Mutating a minibinder against a Halalkalicoccus DUF2267 protein

The target is a DUF2267 domain-containing protein from Halalkalicoccus, and the sequence used here may cover just one domain of it.

Target sequence: MDESEFYDRVESRAEFGSEDEVLSITHATLRTLSERISEGQARDMADGQPRPIAESLTHHHGNPAEFSREEFAARIAVDDDVDADLEERDERILAVLGTLADAVGEEFSDMRNQLPGEFEELFVEAETEREIEN

Starting design, a 77-residue minibinder: PDEEDEKLLRGMFENMGGDVPIYYYIKHGGKITPEVLANPDLIIELLLENATEEEFEFLRRKYEKYMARKREKEERR

Predicted structure:
């Protein structure tokens, strides 16, 4: 999946006002995800992905930060340049994660299985969208 | 003053949701619990006591940008 296709798929899964909004939430979500997972998981998912996607996925170096699902969403909200309401942002985050699951496949599931249950519920919801597109 | 900052935070919770205030709540040592998520007053109290002037400037810019987008959407229809 190339960079353009990645963004097109994100845009197809949620409502956006512009391409800048797609790019902003995509990279805010991926950078924040990189902070929560190990470098090994990040590299496994980044392998074979377009450079801008891989760079955001591997943004963080060192040990993963341990934070909740609520902090995950909060970090994205601060990092995202678009000040959407809560429902819009949640749908956009799911759009990014679902596109990543489609692009990466098994490595996404491996990453999900190592996260706490509250995170797992979020990522299972994103993967359900991935299965529909198959 | 604290009254304007409190009004800002309440406006954010009422209009755009609490994600941005929650970030700073956690940054200042707040814990996320079901009670805190259900009661913005707990978050607001911590921020009024602990958040810096620079943090309130950031919060205000975020909220003003959100409100500007909201007015623009309403004017298109």
């Amino acid at each position: 999946m190339d960079e353009s296709e990645f963004y097109d798929r994100v845009e197809s899964r949620a409502e956006f006002g512009s391409e800048d909004e797609v790019l902003s939430i995509t990279h805010a979500t991926l950078r924040t995800l990189s902070e929560r997972i190990s470098e090994g998981q990040a590299r496994d998912m980044a392998d074979g992905q377009p450079r801008p996607i891989a760079e955001s996925l591997t943004h963080h170096h060192g040990n993963p930060a341990e934070f909740s699902r609520e902090e995950f969403a909060a970090r994205i909200a601060v990092d995202d340049d678009v000040d959407a309401d809560l429902e819009e942002r949640d749908e956009r985050i799911l759009a990014v994660l679902g596109t990543l699951a489609d692009a990466v496949g098994e490595e996404f599931s491996d990453m999900r299985n190592q996260l706490p249950g509250e995170f797992e519920e979020l990522f299972v919801e994103a993967e359900t969208e991935r299965e529909i597109e198959n | 003053p604290d009254e304007e900052d409190e009004k800002l935070l309440r406006g954010m919770f009422e209009n755009m949701g609490g994600d941005v205030p929650i970030y700073y709540y956690i940054k200042h040592g707040g814990k996320i619990t079901p009670e805190v998520l259900a009661n913005p007053d707990l978050i607001i109290e911590l921020l009024l006591e602990n958040a810096t002037e620079e943090e309130f400037e950031f919060l205000r810019r975020k909220y003003e940008k959100y409100m500007a987008r909201k007015r623009e959407k309403e004017e298109r229809r």

The site runs along a target helix bearing E70, E71, A73, A74, R75, A77 and V78, through an acidic loop from D80 to D85, and into another helix carrying L86, E88, R89, D90 and R92. E21 and S68 also lie at the site.

Every structure and binding effect described here is computed, not measured. Each round mutates the template, meaning the best design so far. Mutated residues always belong to the binder.

What happens when D19W, I26K, R69G and K73N are made together? In the starting design, D19 forms a salt bridge with the target's R89, I26 rests against E71, R69 sits near the similarly charged R92, and K73 pairs with E88. The combination is predicted to be strongly deleterious, and the model cannot place the binder reliably. Losing the salt bridges is a plausible cause, though no single mutation can be blamed.

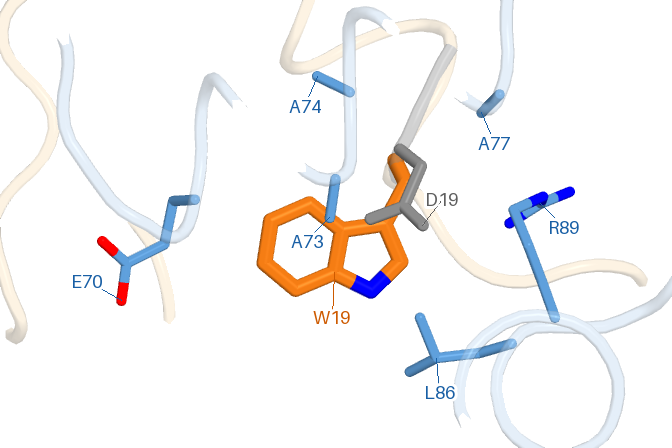
D19W near the target's A73, A74, A77 and R89, with the old side chain gray, the new one orange and target residues blue. In every panel, a dashed line is a polar contact in that particular model; the text counts only contacts that most of the models share.

How does D19W fare alongside K62W, Y66L and R69H? These again replace the binder's neighbors of R89 and R92. In addition, K62 hydrogen-bonds to the backbone of the target's A77 and D80 and pairs with D83, while Y66 lies against D83 and D85. This variant is far less likely to bind, by the model, and has no dependable pose. Tryptophan is bulky and uncharged, so it probably cannot stand in for either charged residue.

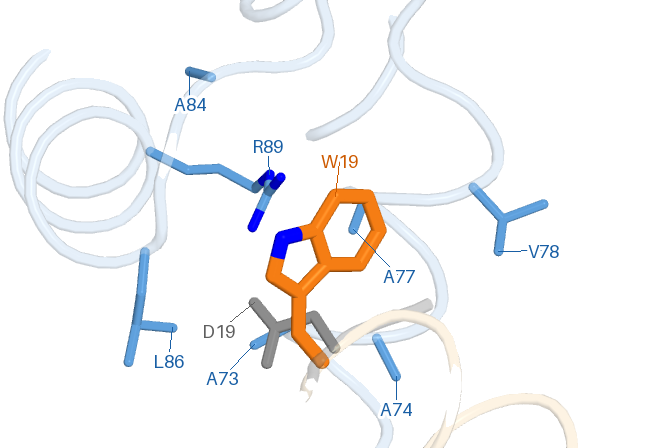
D19W with the target's A74, A77, L86 and R89.

What does I26V do alone? It trims one carbon from the helix 2 side chain that touches the target's E71. The change is predicted to be neutral, and the template stays. V26 only grazes E71, while the binder's D19 settles closer against R89. Close packing at position 26 seems to contribute little.

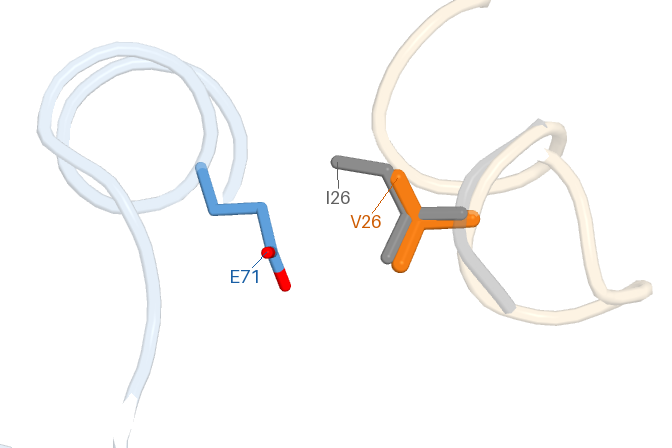
I26V beside the target's E71.

What about L37R, F58Y, K62F and R69V? L37 contacts the target's E70, F58 meets V78, K62 holds A77, D80 and D83, and R69 is close to R92. The set is predicted to weaken binding greatly, leaving no trustworthy complex to inspect. Phenylalanine cannot make lysine's polar contacts, which may matter, but the other mutations could contribute too.

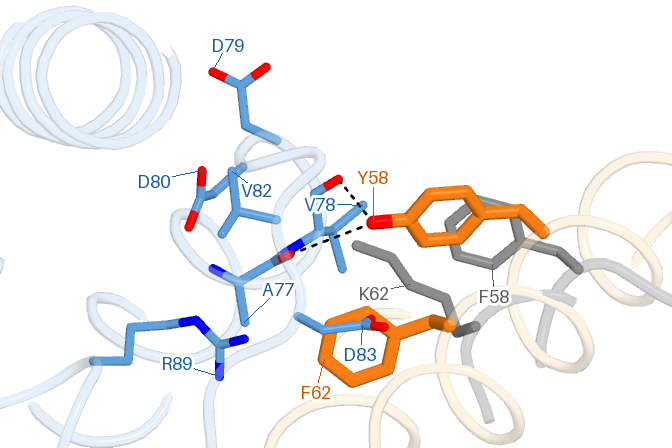
K62F and F58Y near the target's A77, V78, D80 and D83.

How do D19P and K65T affect the interface? D19 is the salt-bridge partner of the target's R89, and K65 touches D83 while hydrogen-bonding to the backbone of D81. The pair is predicted to be deleterious. P19 leans on L86, and T65 scarcely reaches D83. The binder's M16 gains contact with D83, and K73 replaces R69 as the positive charge near R92. The lost polar bonds probably outweigh the new packing, and proline may also strain helix 2.

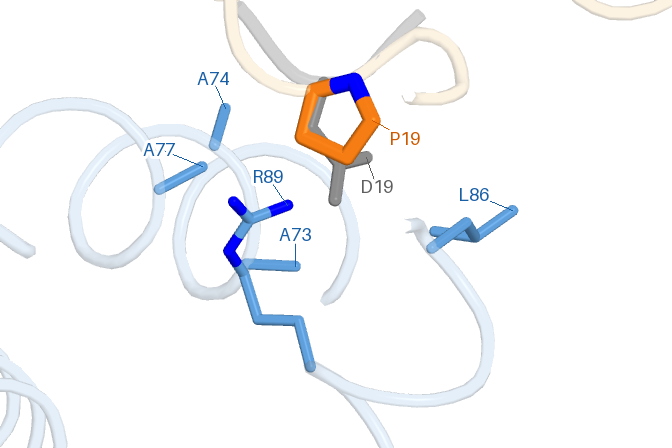
D19P among the target's A73, A77, L86 and R89.

What is the effect of Y23E? The tyrosine, on helix 2, lies across the target's A74, R75 and V78. This single mutation is predicted to be severely deleterious, and the binder no longer docks convincingly. Glutamate might in principle pair with R75, but it probably makes a poor cover for the nonpolar alanine and valine, and it brings negative charge to an already acidic site.

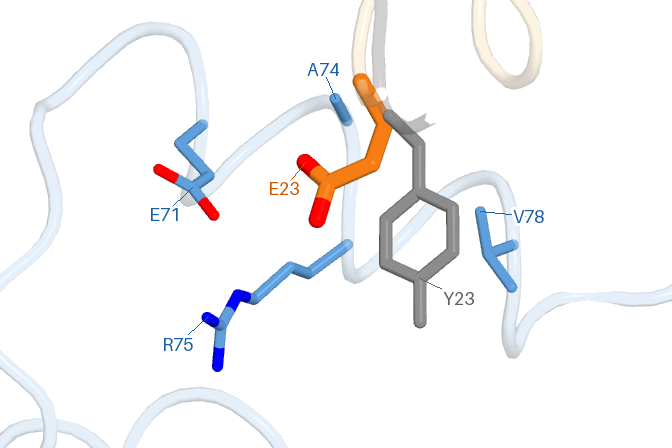
Y23E facing the target's E71, A74, R75 and V78.

What does R69N change? It removes the positive charge that helix 5 holds near the target's R92. Predicted binding is about the same, so the mutation is not kept. N69 brushes E21 and D83, and the binder's D19 and K62 gain contact with A73 and V78, respectively. K73 now sits near R92, so one repulsion may simply be traded for another.

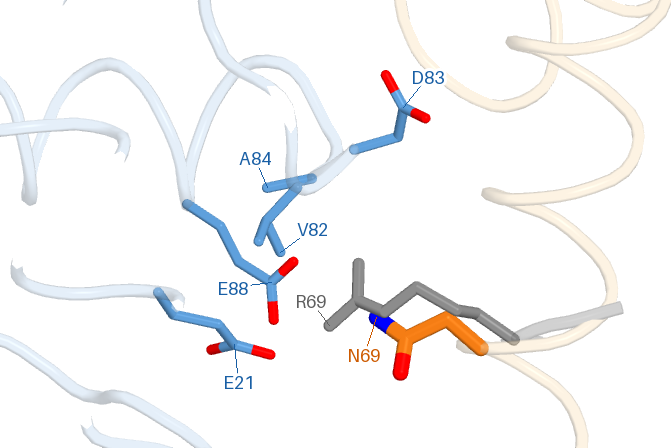
R69N near the target's E21, V82, D83 and E88.

What does K62F do by itself? The lysine bonds to the backbone of the target's A77 and D80 and forms a salt bridge with D83. The variant is much less likely to bind, by the model, which finds no reliable placement for it. Backbone carbonyls and a carboxylate suit an amino group, and a nonpolar ring presumably leaves them without a partner. This mutation could be enough to explain the earlier loss in the set that contained it.

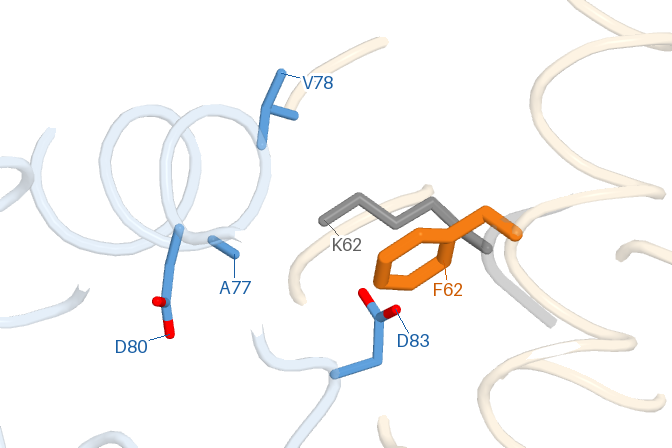
K62F with the target's A77, V78, D80 and D83.

How does the design respond to M16L, Y23L, I32G and K73H? M16 skims the target's A84, D85 and L86, Y23 covers A74, R75 and V78, I32 meets E70, and K73 pairs with E88. Together they are predicted to weaken binding sharply, and the pose becomes uncertain. Losing the aromatic ring, a loop contact and a salt bridge at once may be too much, but the effects cannot be separated.

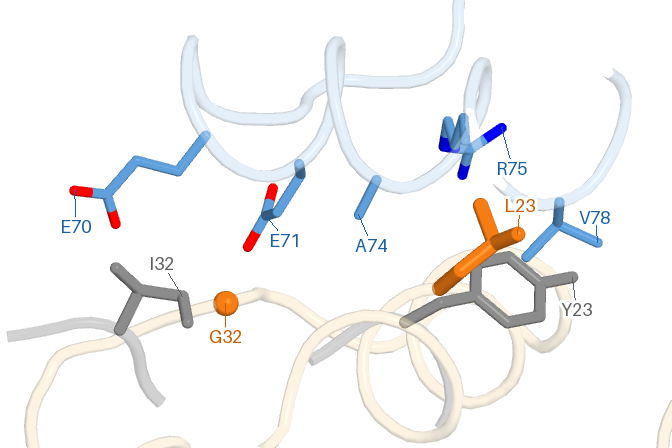
Y23L and I32G near the target's E70, A74, R75 and V78.

What follows from D19S, K65T, Y66F and R69T? D19 pairs with the target's R89, and the others line helix 5, with K65 at D81 and D83, Y66 at D83 and D85, and R69 near R92. The outcome is predicted to be deleterious, with no well-defined complex. As with D19P and K65T, the charges at both 19 and 65 are gone, which suggests a shared cause without establishing it.

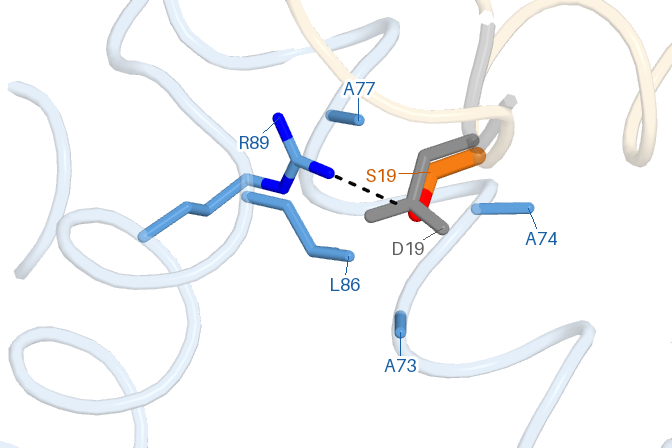
D19S beside the target's A74, A77 and R89.

What do Y24F and K65N do together? Y24 makes only glancing contact with the target's V78, while K65 touches D83 and bonds to the backbone of D81. They are predicted to strengthen binding, and this design becomes the template. F24 has no lasting contact with the target, but N65 hydrogen-bonds to D83 and still sits against it. The binder's D19 gains contact with A73, and R69 with V82 and A84. The shorter amide may let helix 5 fit the loop more snugly, though Y24F could share the credit.

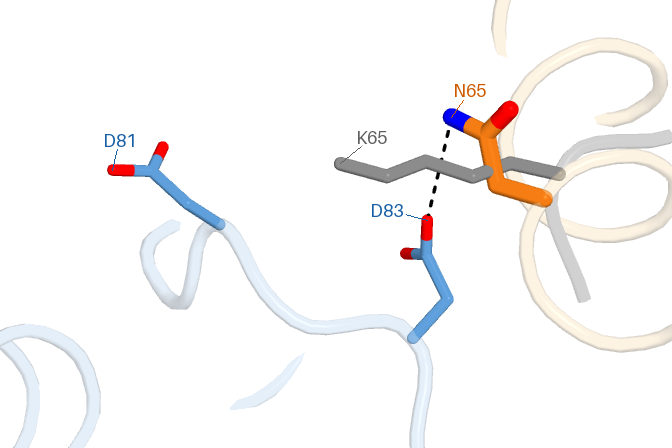
K65N with the target's D81 and D83.

How does Y23F compare with the new template? It takes only the hydroxyl from the ring covering the target's A74, R75 and V78. The effect is predicted to be neutral, and tyrosine stays. F23 keeps the same neighbors, and the binder's M16 gains contact with D83. Taken with Y23E, this suggests that the ring does the work and the hydroxyl is dispensable.

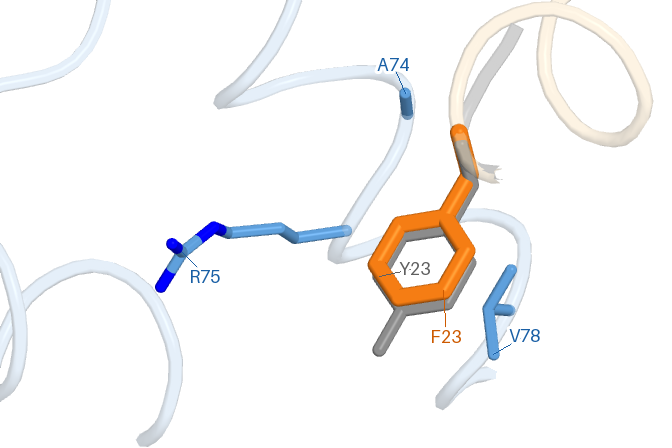
Y23F against the target's A74, R75 and V78.

What about P1S, at the binder's N-terminus? The proline has no consistent contact with the target. The mutation is predicted to be beneficial and joins the template. Serine makes no steady contact either, so the interface does not explain the gain.

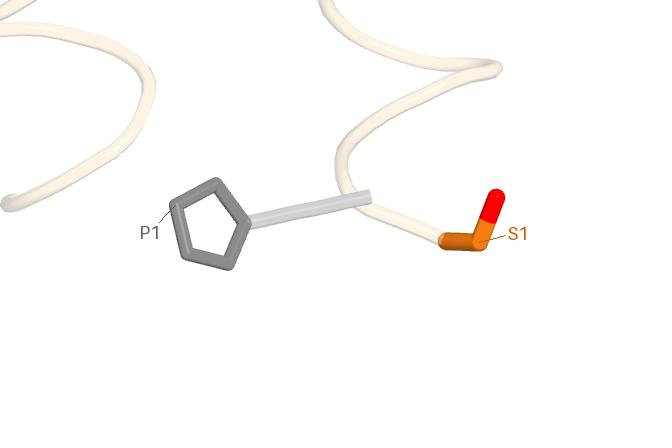
P1S, with no target residue near enough to be drawn.

What comes of K31E, I32L, F58I and L59M? K31 and L59 make no regular contact with the target, whereas I32 rests on E70 and F58 on V78. This variant is more likely to bind, by the model, and all its mutations are carried forward. L32 only brushes S68, E70 and E71, and the other new side chains have no steady target contact. On helix 2, D19 gains contact with A74 and V20 with V78. On helix 5, K62 loses its backbone hydrogen bonds and R69 leaves A84. A small reseating of the binder may be responsible, but the contacts give no clear explanation.

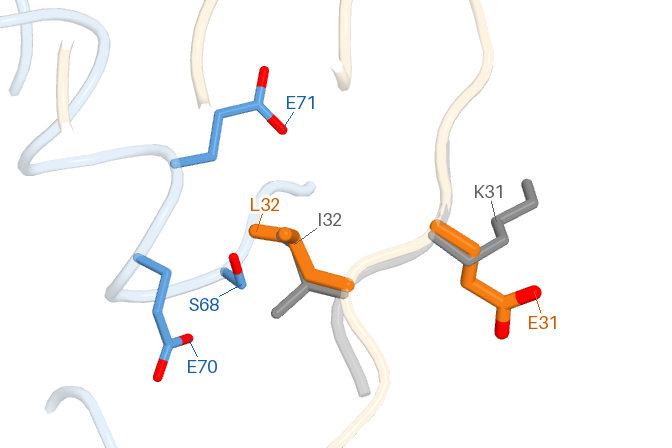
I32L and K31E near the target's S68, E70 and E71.

How do D2S, D19S, Y66V and E72A fare? D2 and E72 do not engage the target. D19 now nestles against A73, A74 and A77 and pairs with R89, despite the nearby negative charge of D90, while Y66 spans D83, A84 and D85. The set is predicted to be strongly deleterious. S19 keeps only A74 and a hydrogen bond to R89, and V66 misses A84. The binder's M16 lets go of D83, although K62 regains the A77 backbone and K70 reaches D85. The smaller side chains at 19 and 66 probably give up more than these gains repay.

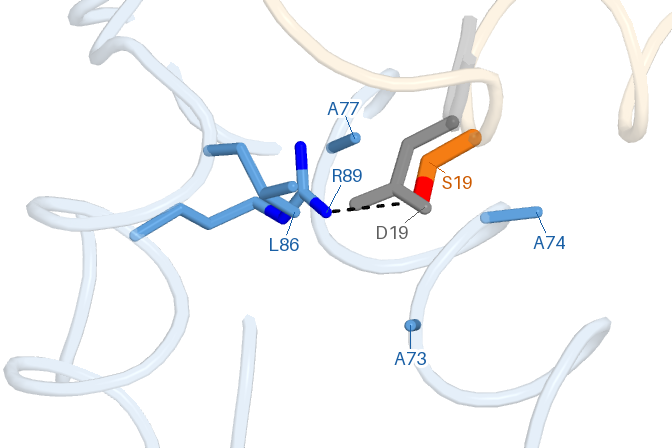
D19S among the target's A73, A74, A77 and R89.

What does M16R do near the acidic loop? In the template, M16 lies against the target's D83, and its backbone hydrogen-bonds to that of L86. The mutation is predicted to weaken binding greatly. R16 does form a salt bridge with D83, and K62 recovers its backbone bonds, but the L86 hydrogen bond disappears. The binder's D19 shifts from A73 toward L86, and I22 loses A74. The new charge pair seems to come at the cost of helix 2's fit.

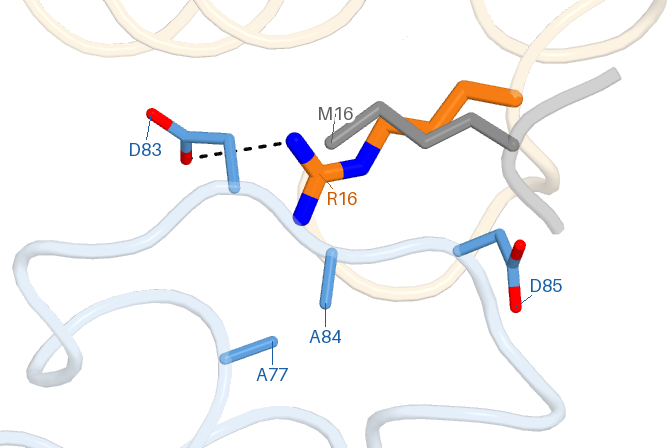
M16R with the target's A77, D83, A84 and D85.

What if D19E, Y23H, L37F and K62Q are combined? D19 sits between the target's alanines and R89, Y23 covers A74, R75 and V78, L37 touches E70, and K62 contacts V78 and pairs with D83. By the model, the result is far less likely to bind, and its position on the target is unresolved. The swaps look mild, but a longer acid, a more polar ring and a lost positive charge could each disturb the fit.

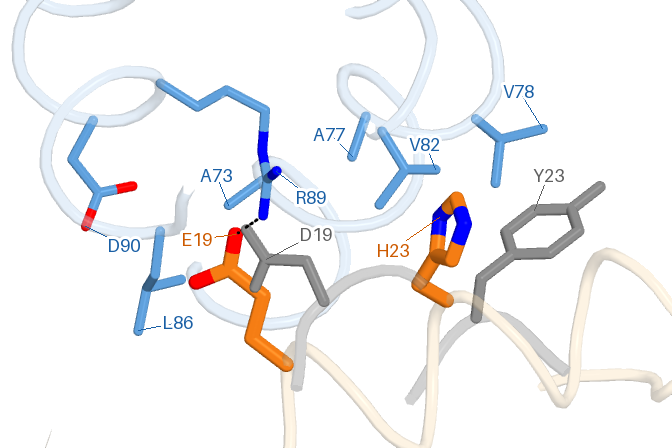
D19E and Y23H near the target's A73, A77, V78 and R89.

What happens with I26K, L37I, Y66I and R69E? I26 and L37 touch the target's E71 and E70, and Y66 spans D83 to D85. R69, though still near R92, now contacts V82 and forms salt bridges with E21 and E88. The combination is predicted to be highly deleterious and yields no credible pose. Putting glutamate beside E21 and E88 is a likely cause, although it is not tested alone.

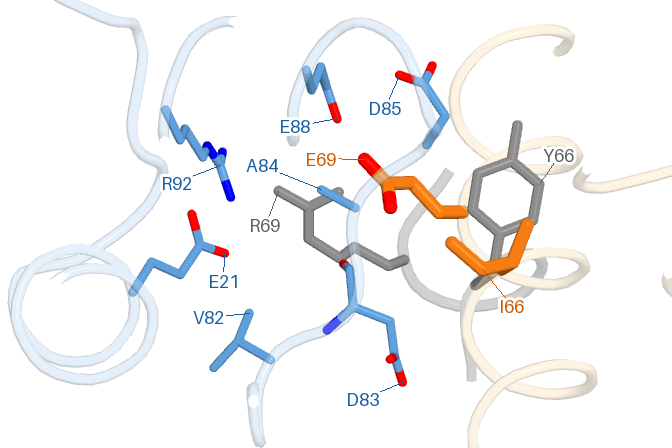
R69E and Y66I near the target's E21, D83, D85 and E88.

The best design overall carries P1S, Y24F, K31E, I32L, F58I, L59M and K65N. It is predicted to bind far better than the starting design, and the model is confident of its interface.

Final design: SDEEDEKLLRGMFENMGGDVPIYFYIKHGGELTPEVLANPDLIIELLLENATEEEFEIMRRKYENYMARKREKEERR

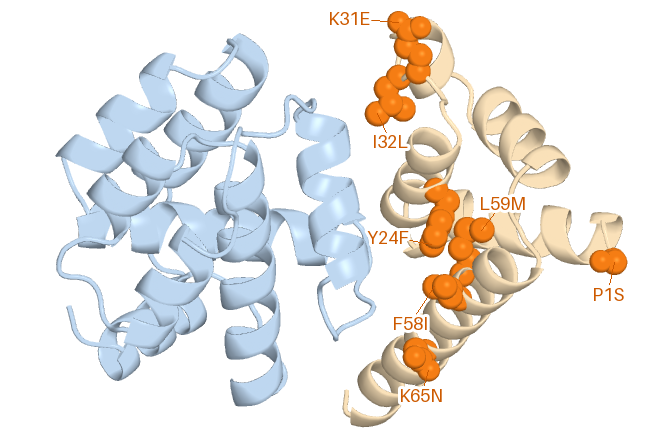
The final complex, with the target pale blue, the binder pale orange and side chains that differ from the start as orange spheres.

Against this target, the predictions favor nonpolar cover for the helix and polar partners for the charges around it. The binder's position 23 needs an aromatic ring, tyrosine or phenylalanine, over A74, R75 and V78, flanked by V20 and I22. Lysine is favored at 62 for the target's D83, and methionine at 16, where the backbone meets L86. Aspartate at 19, paired with R89, also looks worth keeping, although it is only ever replaced in combination.

The best design further sets N65 against the target's D83, Y66 along the loop, R69 between E21 and E88, K73 at E88 and L37 at E70. None of these is shown to be essential alone, and I26V and R69N are both tolerated in the starting design. The clearest things to avoid, by the model, are glutamate at 23, phenylalanine at 62 and arginine at 16. That arginine shows that even on an acidic surface, an extra salt bridge can come with weaker predicted binding.